Side-chain changes in a nanobody designed against acylphosphatase

The target was a eumetazoan acylphosphatase: MAAARRIGGGIAKELISVDFEVFGRVQGVFFRKYTKKKATELNLVGWVKNTDMNTVVGQVQGEKSNISTMKQWLKHTGSKRSHIDRCEFKNENKITSLTFASFDIVK

The starting nanobody, numbered sequentially rather than by an antibody scheme, was: QVQLQESGGGLVQTGGSLRLSCKASGRIDDNFLMAWSRQAPGKQREFVASIFLSNGNTYYSGSVKGRFTVSRDNAKETVYLQMNDLKPEDSAVYYCAARRFLSPSPPEDVKSYWGRGTQVTVSS

Folding the sequences together gives this model.
């Protein structure tokens, strides 16, 4: 079975990959946990990690409209106890296939 | 890989100015974030300012915004921190850091390079 996640006459999805870095009070406030939860809810894959520059970085891949929703969450919402000062996005590209099986926290 | 060398630290009076430099050597390109952090005795290292080499976008911690300016000289691979209106609480060892902005994989490539630091002391 091709696990294409479409049944019948589904429409081909445009897949996007984008990297992100979030600045602010974003470490020690469960930000990575909630990023994983949100990405999983949106059927997105990739990863998220704390850096030693007090930021959170990662990559998210998936359907274009869900990526747009995820970008808004990363810019404006985040975890309840976080405070997002800025989110930078980079390397936003169309991709032909996902390169991760799930969305995971990287230590 | 990447090596970083800070310079420009020293003793300065309250209200004074200093300019720190960080010269990067090795495999630096536009995909790097360069940053300044500082650590005062008995405190955790804290973020000060950063600049993306690709587009020059900057970010500042609240404690230094409006007083400090980070800038770059891509031709010489040097990043600067102009520190104005210095206060005793700005006294710290200032570290330059560099990190490659992430590519699609692998995530273990998230690795920062750190300089040895330069001391800034602001007297009353």
């Amino acid at each position: 079975m091709a696990a294409a996640r479409r049944i019948g006459g589904g429409i081909a999805k445009e897949l996007i990959s984008v990297d992100f870095e979030v600045f602010g009070r974003v470490q020690g406030v469960f930000f990575r946990k909630y990023t994983k939860k949100k990405a999983t809810e949106l059927n997105l894959v990739g990863w998220v990690k704390n850096t030693d520059m007090n930021t959170v970085v990662g990559q998210v891949q998936g359907e274009k409209s869900n990526i747009s929703t995820m970008k808004q969450w990363l810019k404006h919402t985040g975890s309840k106890r976080s405070h997002i000062d800025r989110c930078e996005f980079k390397n936003e590209n169309k991709i032909t296939s996902l390169t991760f099986a799930s969305f995971d926290i990287v230590k | 890989q990447v090596q970083l060398q800070e310079s420009g630290g020293g003793l300065v009076q309250t209200g004074g100015s200093l300019r720190l430099s960080c010269k990067a050597s090795g495999r630096i390109d536009d995909n790097f974030l360069m940053a300044w952090s500082r650590q005062a005795p008995g405190k955790q290292r804290e973020f000060v300012a950063s600049i993306f080499l690709s587009n020059g976008n900057t970010y500042y911690s609240g404690s230094v915004k409006g007083r400090f300016t980070v800038s770059r000289d891509n031709a010489k691979e040097t990043v600067y921190l102009q520190m104005n209106d210095l206060k005793p609480e700005d006294s710290a060892v200032y570290y330059c850091a560099a990190r490659r902005f992430l590519s699609p994989s692998p995530p273990e490539d998230v690795k920062s390079y750190w300089g040895r630091g330069t001391q800034v002391t602001v007297s009353s």

All structures and binding outcomes were computed predictions, with no experiment behind them.

1. The verdict on mutating binder Arg99 to Met and Phe101 to Arg was reduced predicted binding. In the starting design, the initial template, Arg99 of CDR3 formed a salt bridge with target Glu21, while Phe101 lay against target Asp19, Phe20, Glu21 and Lys90. The variant could not be placed reliably. Losing either the charge pair or the aromatic surface may have been responsible.

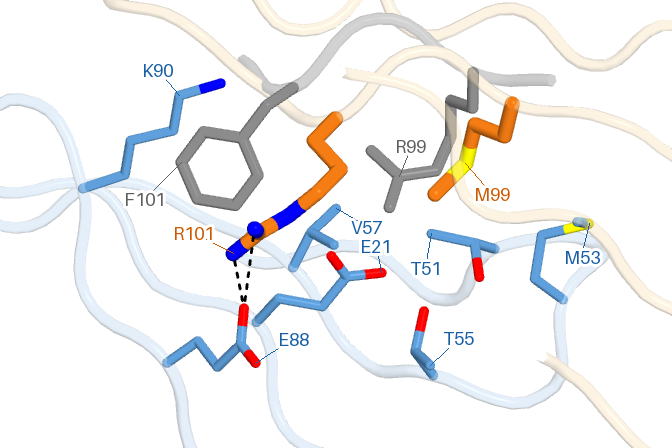
Arg99 to Met and Phe101 to Arg near target Glu21, Met53 and Lys90, with old side chains gray, new ones orange and target residues blue. Dashes in these pictures mark polar contacts in a single prediction; the text goes by what most predictions agree on, which may be fewer bonds.

2. The binder bearing Tyr59 to Glu and Arg99 to Lys was predicted to hold the target less well than the template. Tyr59, in CDR2, had touched target Phe23 and hydrogen-bonded to Asp85. No dependable pose emerged, but glutamate might have been repelled by Asp85, and lysine, though still positive, lacked the reach and broad guanidinium group that arginine offered target Glu21.

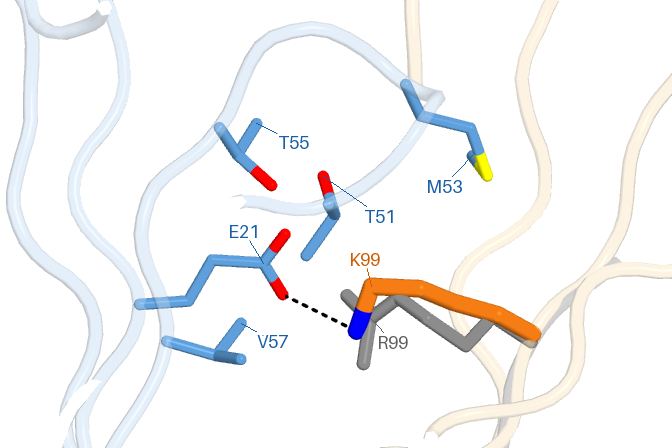
Arg99 to Lys beside target Glu21, Thr51 and Met53.

3. With binder Phe32 to Tyr and Phe52 to Ile, the modelled complex was far tighter, and this variant became the template. Residue 32, in CDR1, made no lasting contact in either form. In CDR2, Phe52 had met only target Glu88, whereas Ile52 also reached Phe23. Binder Phe101 exchanged its contacts with target Asp19 and Phe20 for one with Glu88 and a backbone hydrogen bond to Lys90, while binder Leu102 picked up Asp19. The smaller, branched isoleucine may have let the loops settle better, although its effect was not isolated.

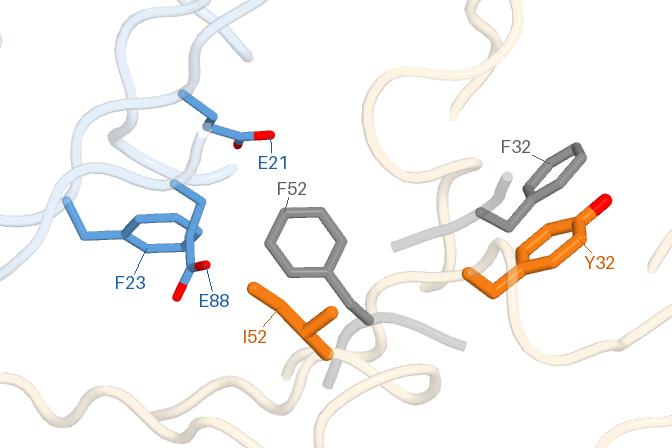
Phe52 to Ile and Phe32 to Tyr, shown with target Glu21, Phe23 and Glu88.

4. The computed verdict on binder Asn57 to His and Leu102 to Ser was reduced binding. His57, in CDR2, hydrogen-bonded to target Arg86 where asparagine had bonded to Glu88. Leu102 had spanned target Asp19, Phe20, Glu21 and Lys90, its backbone bonded to Asn91, but serine only grazed Lys90 and Asn91. Binder Phe101 also lost its backbone bond, suggesting that the bulk of leucine had helped seat this stretch of CDR3.

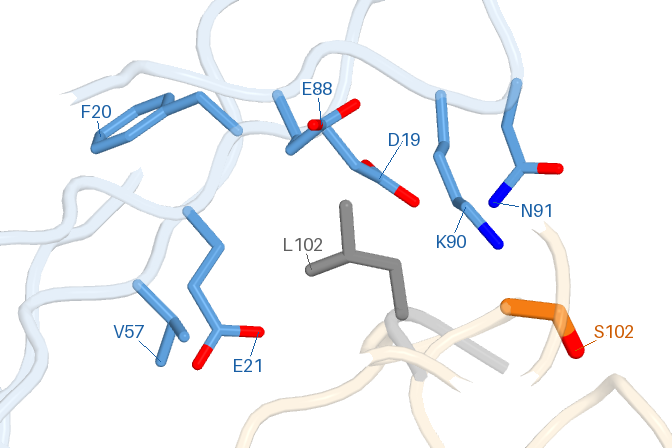
Leu102 to Ser among target Asp19, Phe20, Glu21, Lys90 and Asn91.

5. The binder carrying Leu33 to Phe, Asn57 to His and Phe101 to Tyr was expected to adhere far worse than the template. Leu33, in CDR1, had rested on target Phe23 and Met53, a natural hydrophobic match. A rigid ring there, or an added hydroxyl near target Glu88 and Lys90, may have crowded the interface, and His57 may again have forfeited the bond to Glu88. Without a trustworthy pose, the cause stayed open.

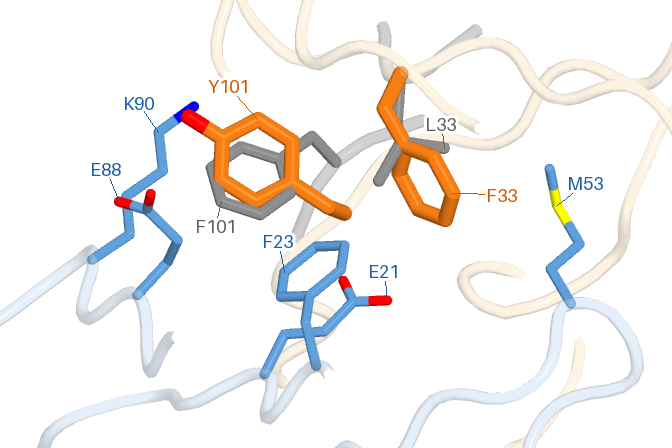
Leu33 to Phe and Phe101 to Tyr, with target Phe23, Met53, Glu88 and Lys90.

6. With binder Ile52 to Phe and Phe101 to Pro, the complex was predicted to be far weaker than the template's, and its geometry was uncertain. The first mutation removed the isoleucine that had touched target Phe23 and Glu88. The second removed an aromatic ring and constrained a backbone that had hydrogen-bonded to target Lys90. Either could have contributed.

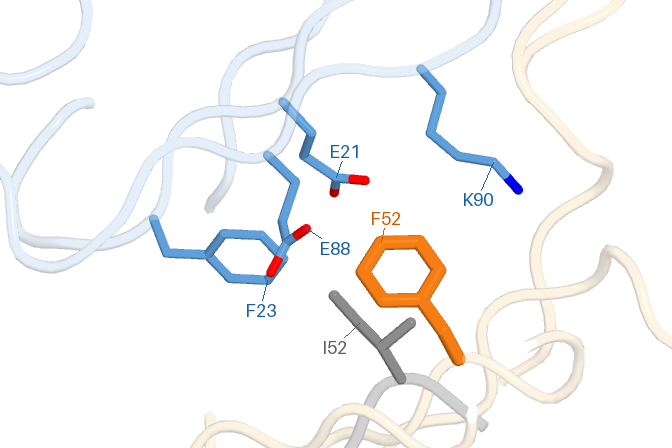
Ile52 to Phe near target Phe23 and Glu88.

7. For binder Asn31 to Thr and Ser105 to Gly, the verdict was improved predicted binding, and both entered the template. Asn31, in CDR1, had only brushed target Lys90, and threonine made no persistent contact. Gly105, in CDR3, gave up the serine's hydrogen bond to target Asp19 and lightly touched Trp47 and Gln59. Nearby, binder Pro107 gained a backbone hydrogen bond to target Lys49 and contact with Val106, while binder Ala35 regained target Met53. The flexibility of glycine may have allowed a better loop fit, though Thr31 could have shared the credit.

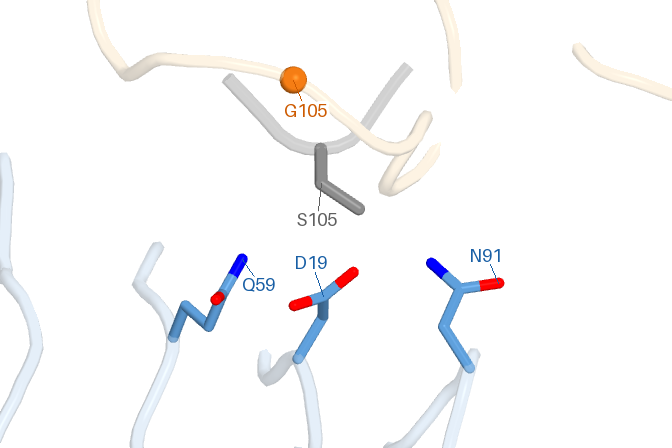
Ser105 to Gly near target Asp19, Gln59 and Asn91.

8. The binder with Asn55 to Ile and Arg99 to Phe was modelled as holding the target far less well than the template, and found no reliable orientation. Asn55, in CDR2, had made only glancing contact with target Glu88. Arg99 seemed the costlier loss, since phenylalanine might suit target Met53 but could not form a salt bridge with Glu21.

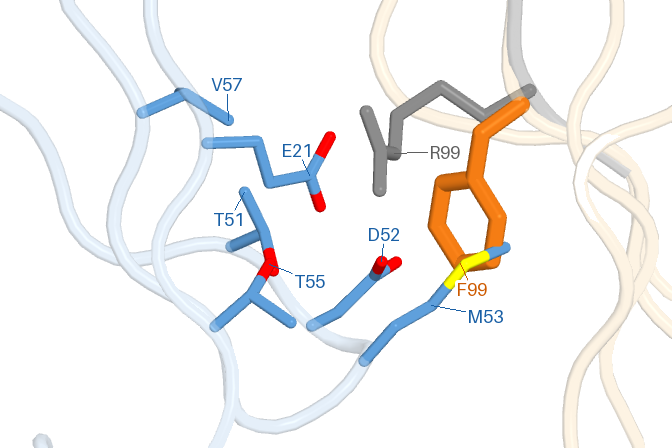
Arg99 to Phe, with the variant laid onto the template's pose, near target Glu21 and Met53.

9. The complex containing binder Tyr59 to Ile and Phe101 to Tyr was computed to be far less tight than the template's. Ile59 still touched target Phe23 and reached Arg86, but lost the tyrosine's hydrogen bonds to Asp85 and the Gly24 backbone. Tyr101 kept its backbone bond to target Lys90 but left Glu88. A purely nonpolar side chain perhaps suited the partly polar site of residue 59 poorly, although the two effects were not separated.

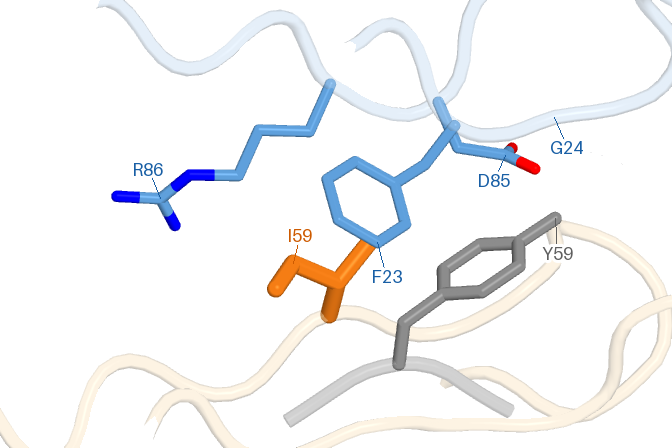
Tyr59 to Ile beside target Phe23, Gly24, Asp85 and Arg86.

10. The verdict on binder Arg99 to Gln and Asp109 to Gly was greatly reduced predicted binding. Gln99 lay against target Thr51 and Met53 but lacked the salt bridge to Glu21. Hydrogen bonds from binder Tyr59 to target Asp85 and from binder Phe101 to target Lys90 also disappeared. Residue 109 had no stable contact before or after, which pointed toward the loss of arginine, though glycine might also have loosened CDR3.

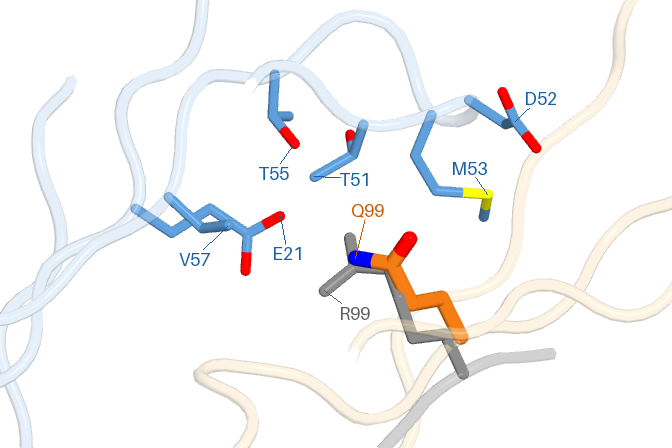
Arg99 to Gln beside target Glu21, Thr51 and Met53.

11. The binder bearing Ile52 to Pro, Asn57 to Gly and Pro107 to Tyr was predicted to stick far worse than the template. Both CDR2 positions lost target Glu88, although the Gly57 backbone bonded to Arg86. Pro107 had nestled against target Trp47 and Val106 and bonded through its backbone to Lys49, whereas tyrosine merely skimmed Val106. Binder Pro106 gained contact with Trp47, but the backbone bonds to target Lys90 and Asn91 were lost, suggesting that the mutations had reshaped the loops.

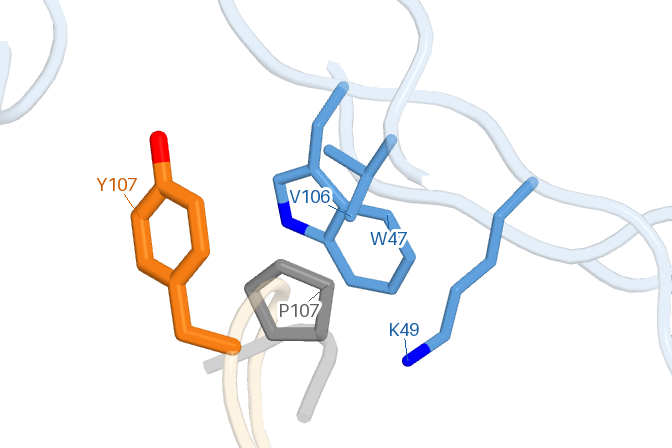
Pro107 to Tyr near target Trp47, Lys49 and Val106.

12. With binder Tyr59 to Lys and Ser112 to Lys, the modelled complex was far weaker than the template's and had no well-defined arrangement. Tyr59 had hydrogen-bonded to target Asp85, and Ser112, in CDR3, to target Asp52. Lysine could in principle pair with either acid, but its long, flexible chain probably reproduced neither the serine's close fit nor the tyrosine's contact with target Phe23.

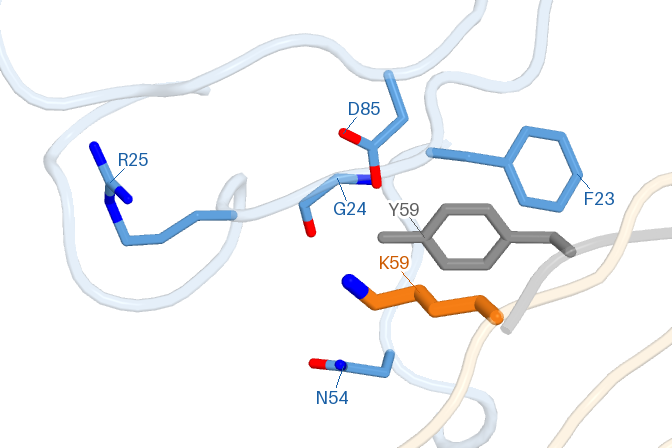
Tyr59 to Lys near target Phe23, Gly24, Arg25 and Asp85.

13. The computed verdict on binder Asn55 to Thr and Tyr59 to Asn was essentially unchanged binding, and the template was retained. Thr55 lost only a marginal contact with target Glu88. Asn59 stayed against target Phe23 and hydrogen-bonded to Arg86 in place of Asp85 and Gly24. Position 59 therefore appeared not to require a ring, provided an uncharged side chain could both touch Phe23 and make a hydrogen bond.

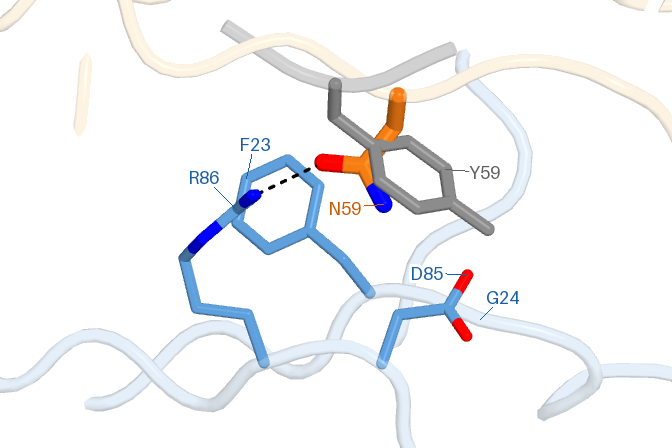
Tyr59 to Asn beside target Phe23, Gly24, Asp85 and Arg86.

14. The binder carrying Leu33 to Tyr, Ile52 to Leu and Pro104 to Phe was expected to grip the target far less well than the template. The original residues had touched target Phe23 and Met53, Glu88, and, faintly, Asn91, respectively. The variant's placement was too uncertain for contacts to explain the result. Crowding by a ring at position 33 was again possible, as was a change in CDR3 shape without the proline.

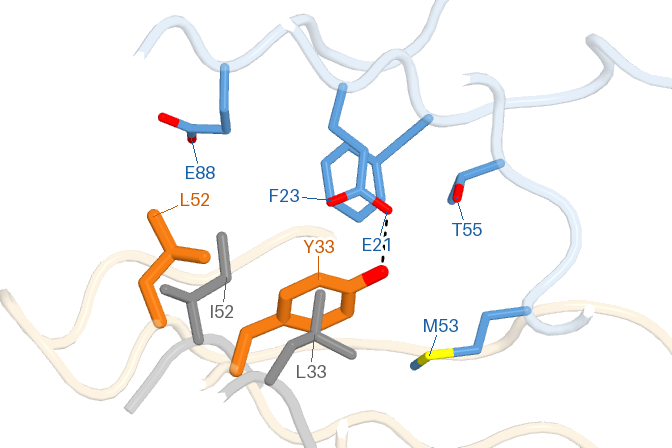
Leu33 to Tyr and Ile52 to Leu, with target Phe23, Met53 and Glu88.

15. The complex containing binder Asn57 to Glu and Ser103 to Asn was predicted to be less tight than the template's. Glu57 formed a salt bridge with target Arg86 but brought a negative charge close to Glu88, the asparagine's former hydrogen-bond partner. Asn103, in CDR3, lost faint contacts with target Asp19 and Asn91. Binder Ile52 also parted from target Glu88, and binder Phe101 from target Lys90, so repulsion and lost packing plausibly outweighed the new bridge.

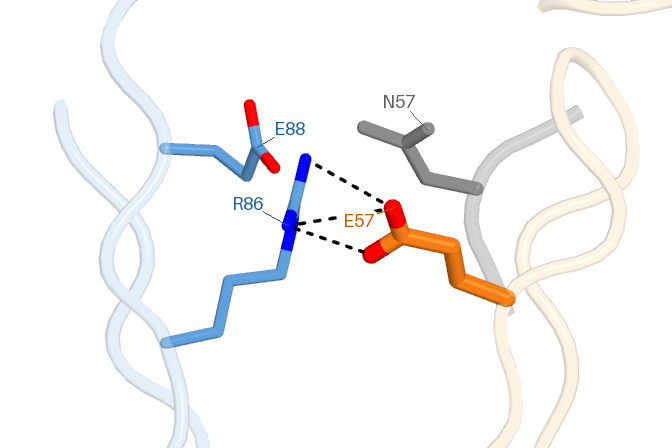
Asn57 to Glu near target Arg86 and Glu88.

16. For binder Asn57 to Phe, Thr58 to Glu and Tyr59 to Trp, the verdict was improved predicted binding, and all three were kept. Phe57 traded the hydrogen bond to target Glu88 for packing against Phe23 and Arg86. Glu58 lost the threonine's backbone bond to Arg86 and made no lasting contact. Trp59 preserved a hydrogen bond to target Asp85, though not to Gly24, and spread across Phe23, Gly24, Asn54 and Thr55. Broader aromatic coverage around Phe23 probably repaid the lost bonds, but no mutation was tested alone.

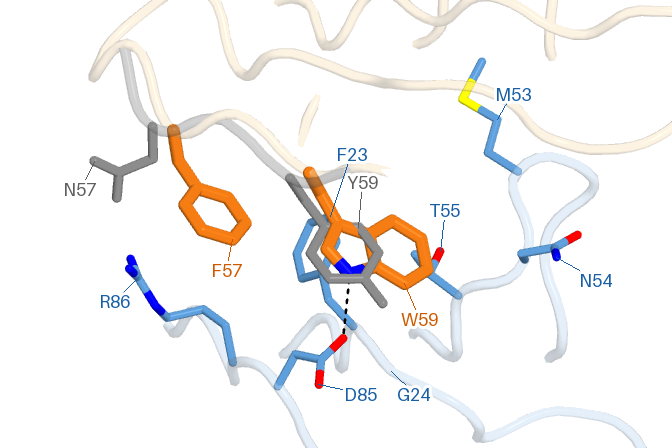
Asn57 to Phe and Tyr59 to Trp around target Phe23, Gly24, Asn54, Asp85 and Arg86.

The best design came from trial 16 and combined Thr31, Tyr32, Ile52, Phe57, Glu58, Trp59 and Gly105. It had a confidently modelled interface and was predicted to bind far better than the starting nanobody.

Its sequence was: QVQLQESGGGLVQTGGSLRLSCKASGRIDDTYLMAWSRQAPGKQREFVASIILSNGFEWYSGSVKGRFTVSRDNAKETVYLQMNDLKPEDSAVYYCAARRFLSPGPPEDVKSYWGRGTQVTVSS

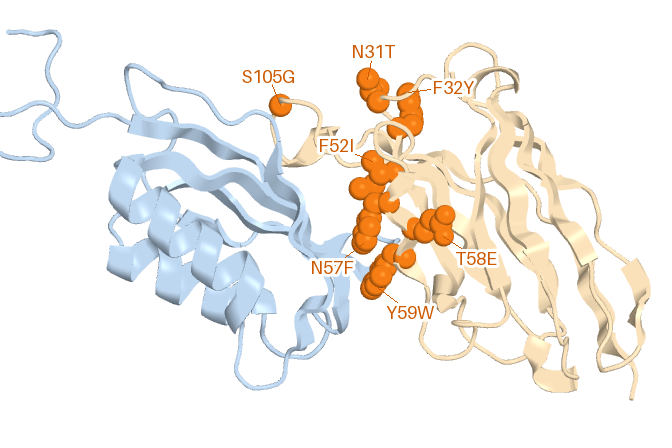
The whole final complex, with the target pale blue, the binder pale orange and side chains that differ from the start as orange spheres.

Because mutations always came in groups, the preferences at individual positions remained inferences. The predictions favored hydrophobic cover over target Phe23 and Met53, supplied by binder Leu33, Ala35, Phe47, Ile52 and Phe57. Position 59 suited an uncharged hydrogen-bonding side chain, whether tryptophan, tyrosine or asparagine. In CDR3, they favored Arg99 paired with target Glu21, the nonpolar Phe101 and Leu102 with backbones bonded to target Lys90 and Asn91, glycine at 105, and Pro107 against target Trp47 and Val106. Binder Ser112 and Trp114 supplied hydrogen bonds to target Asp52.

The predictions disfavored variants that replaced binder Arg99, even with lysine, or altered Phe101, Leu102 or Pro107. They also went against those with an aromatic ring at 33, isoleucine at 59, or a new charge at 57, 59 or 112, even where the target offered an opposite charge nearby.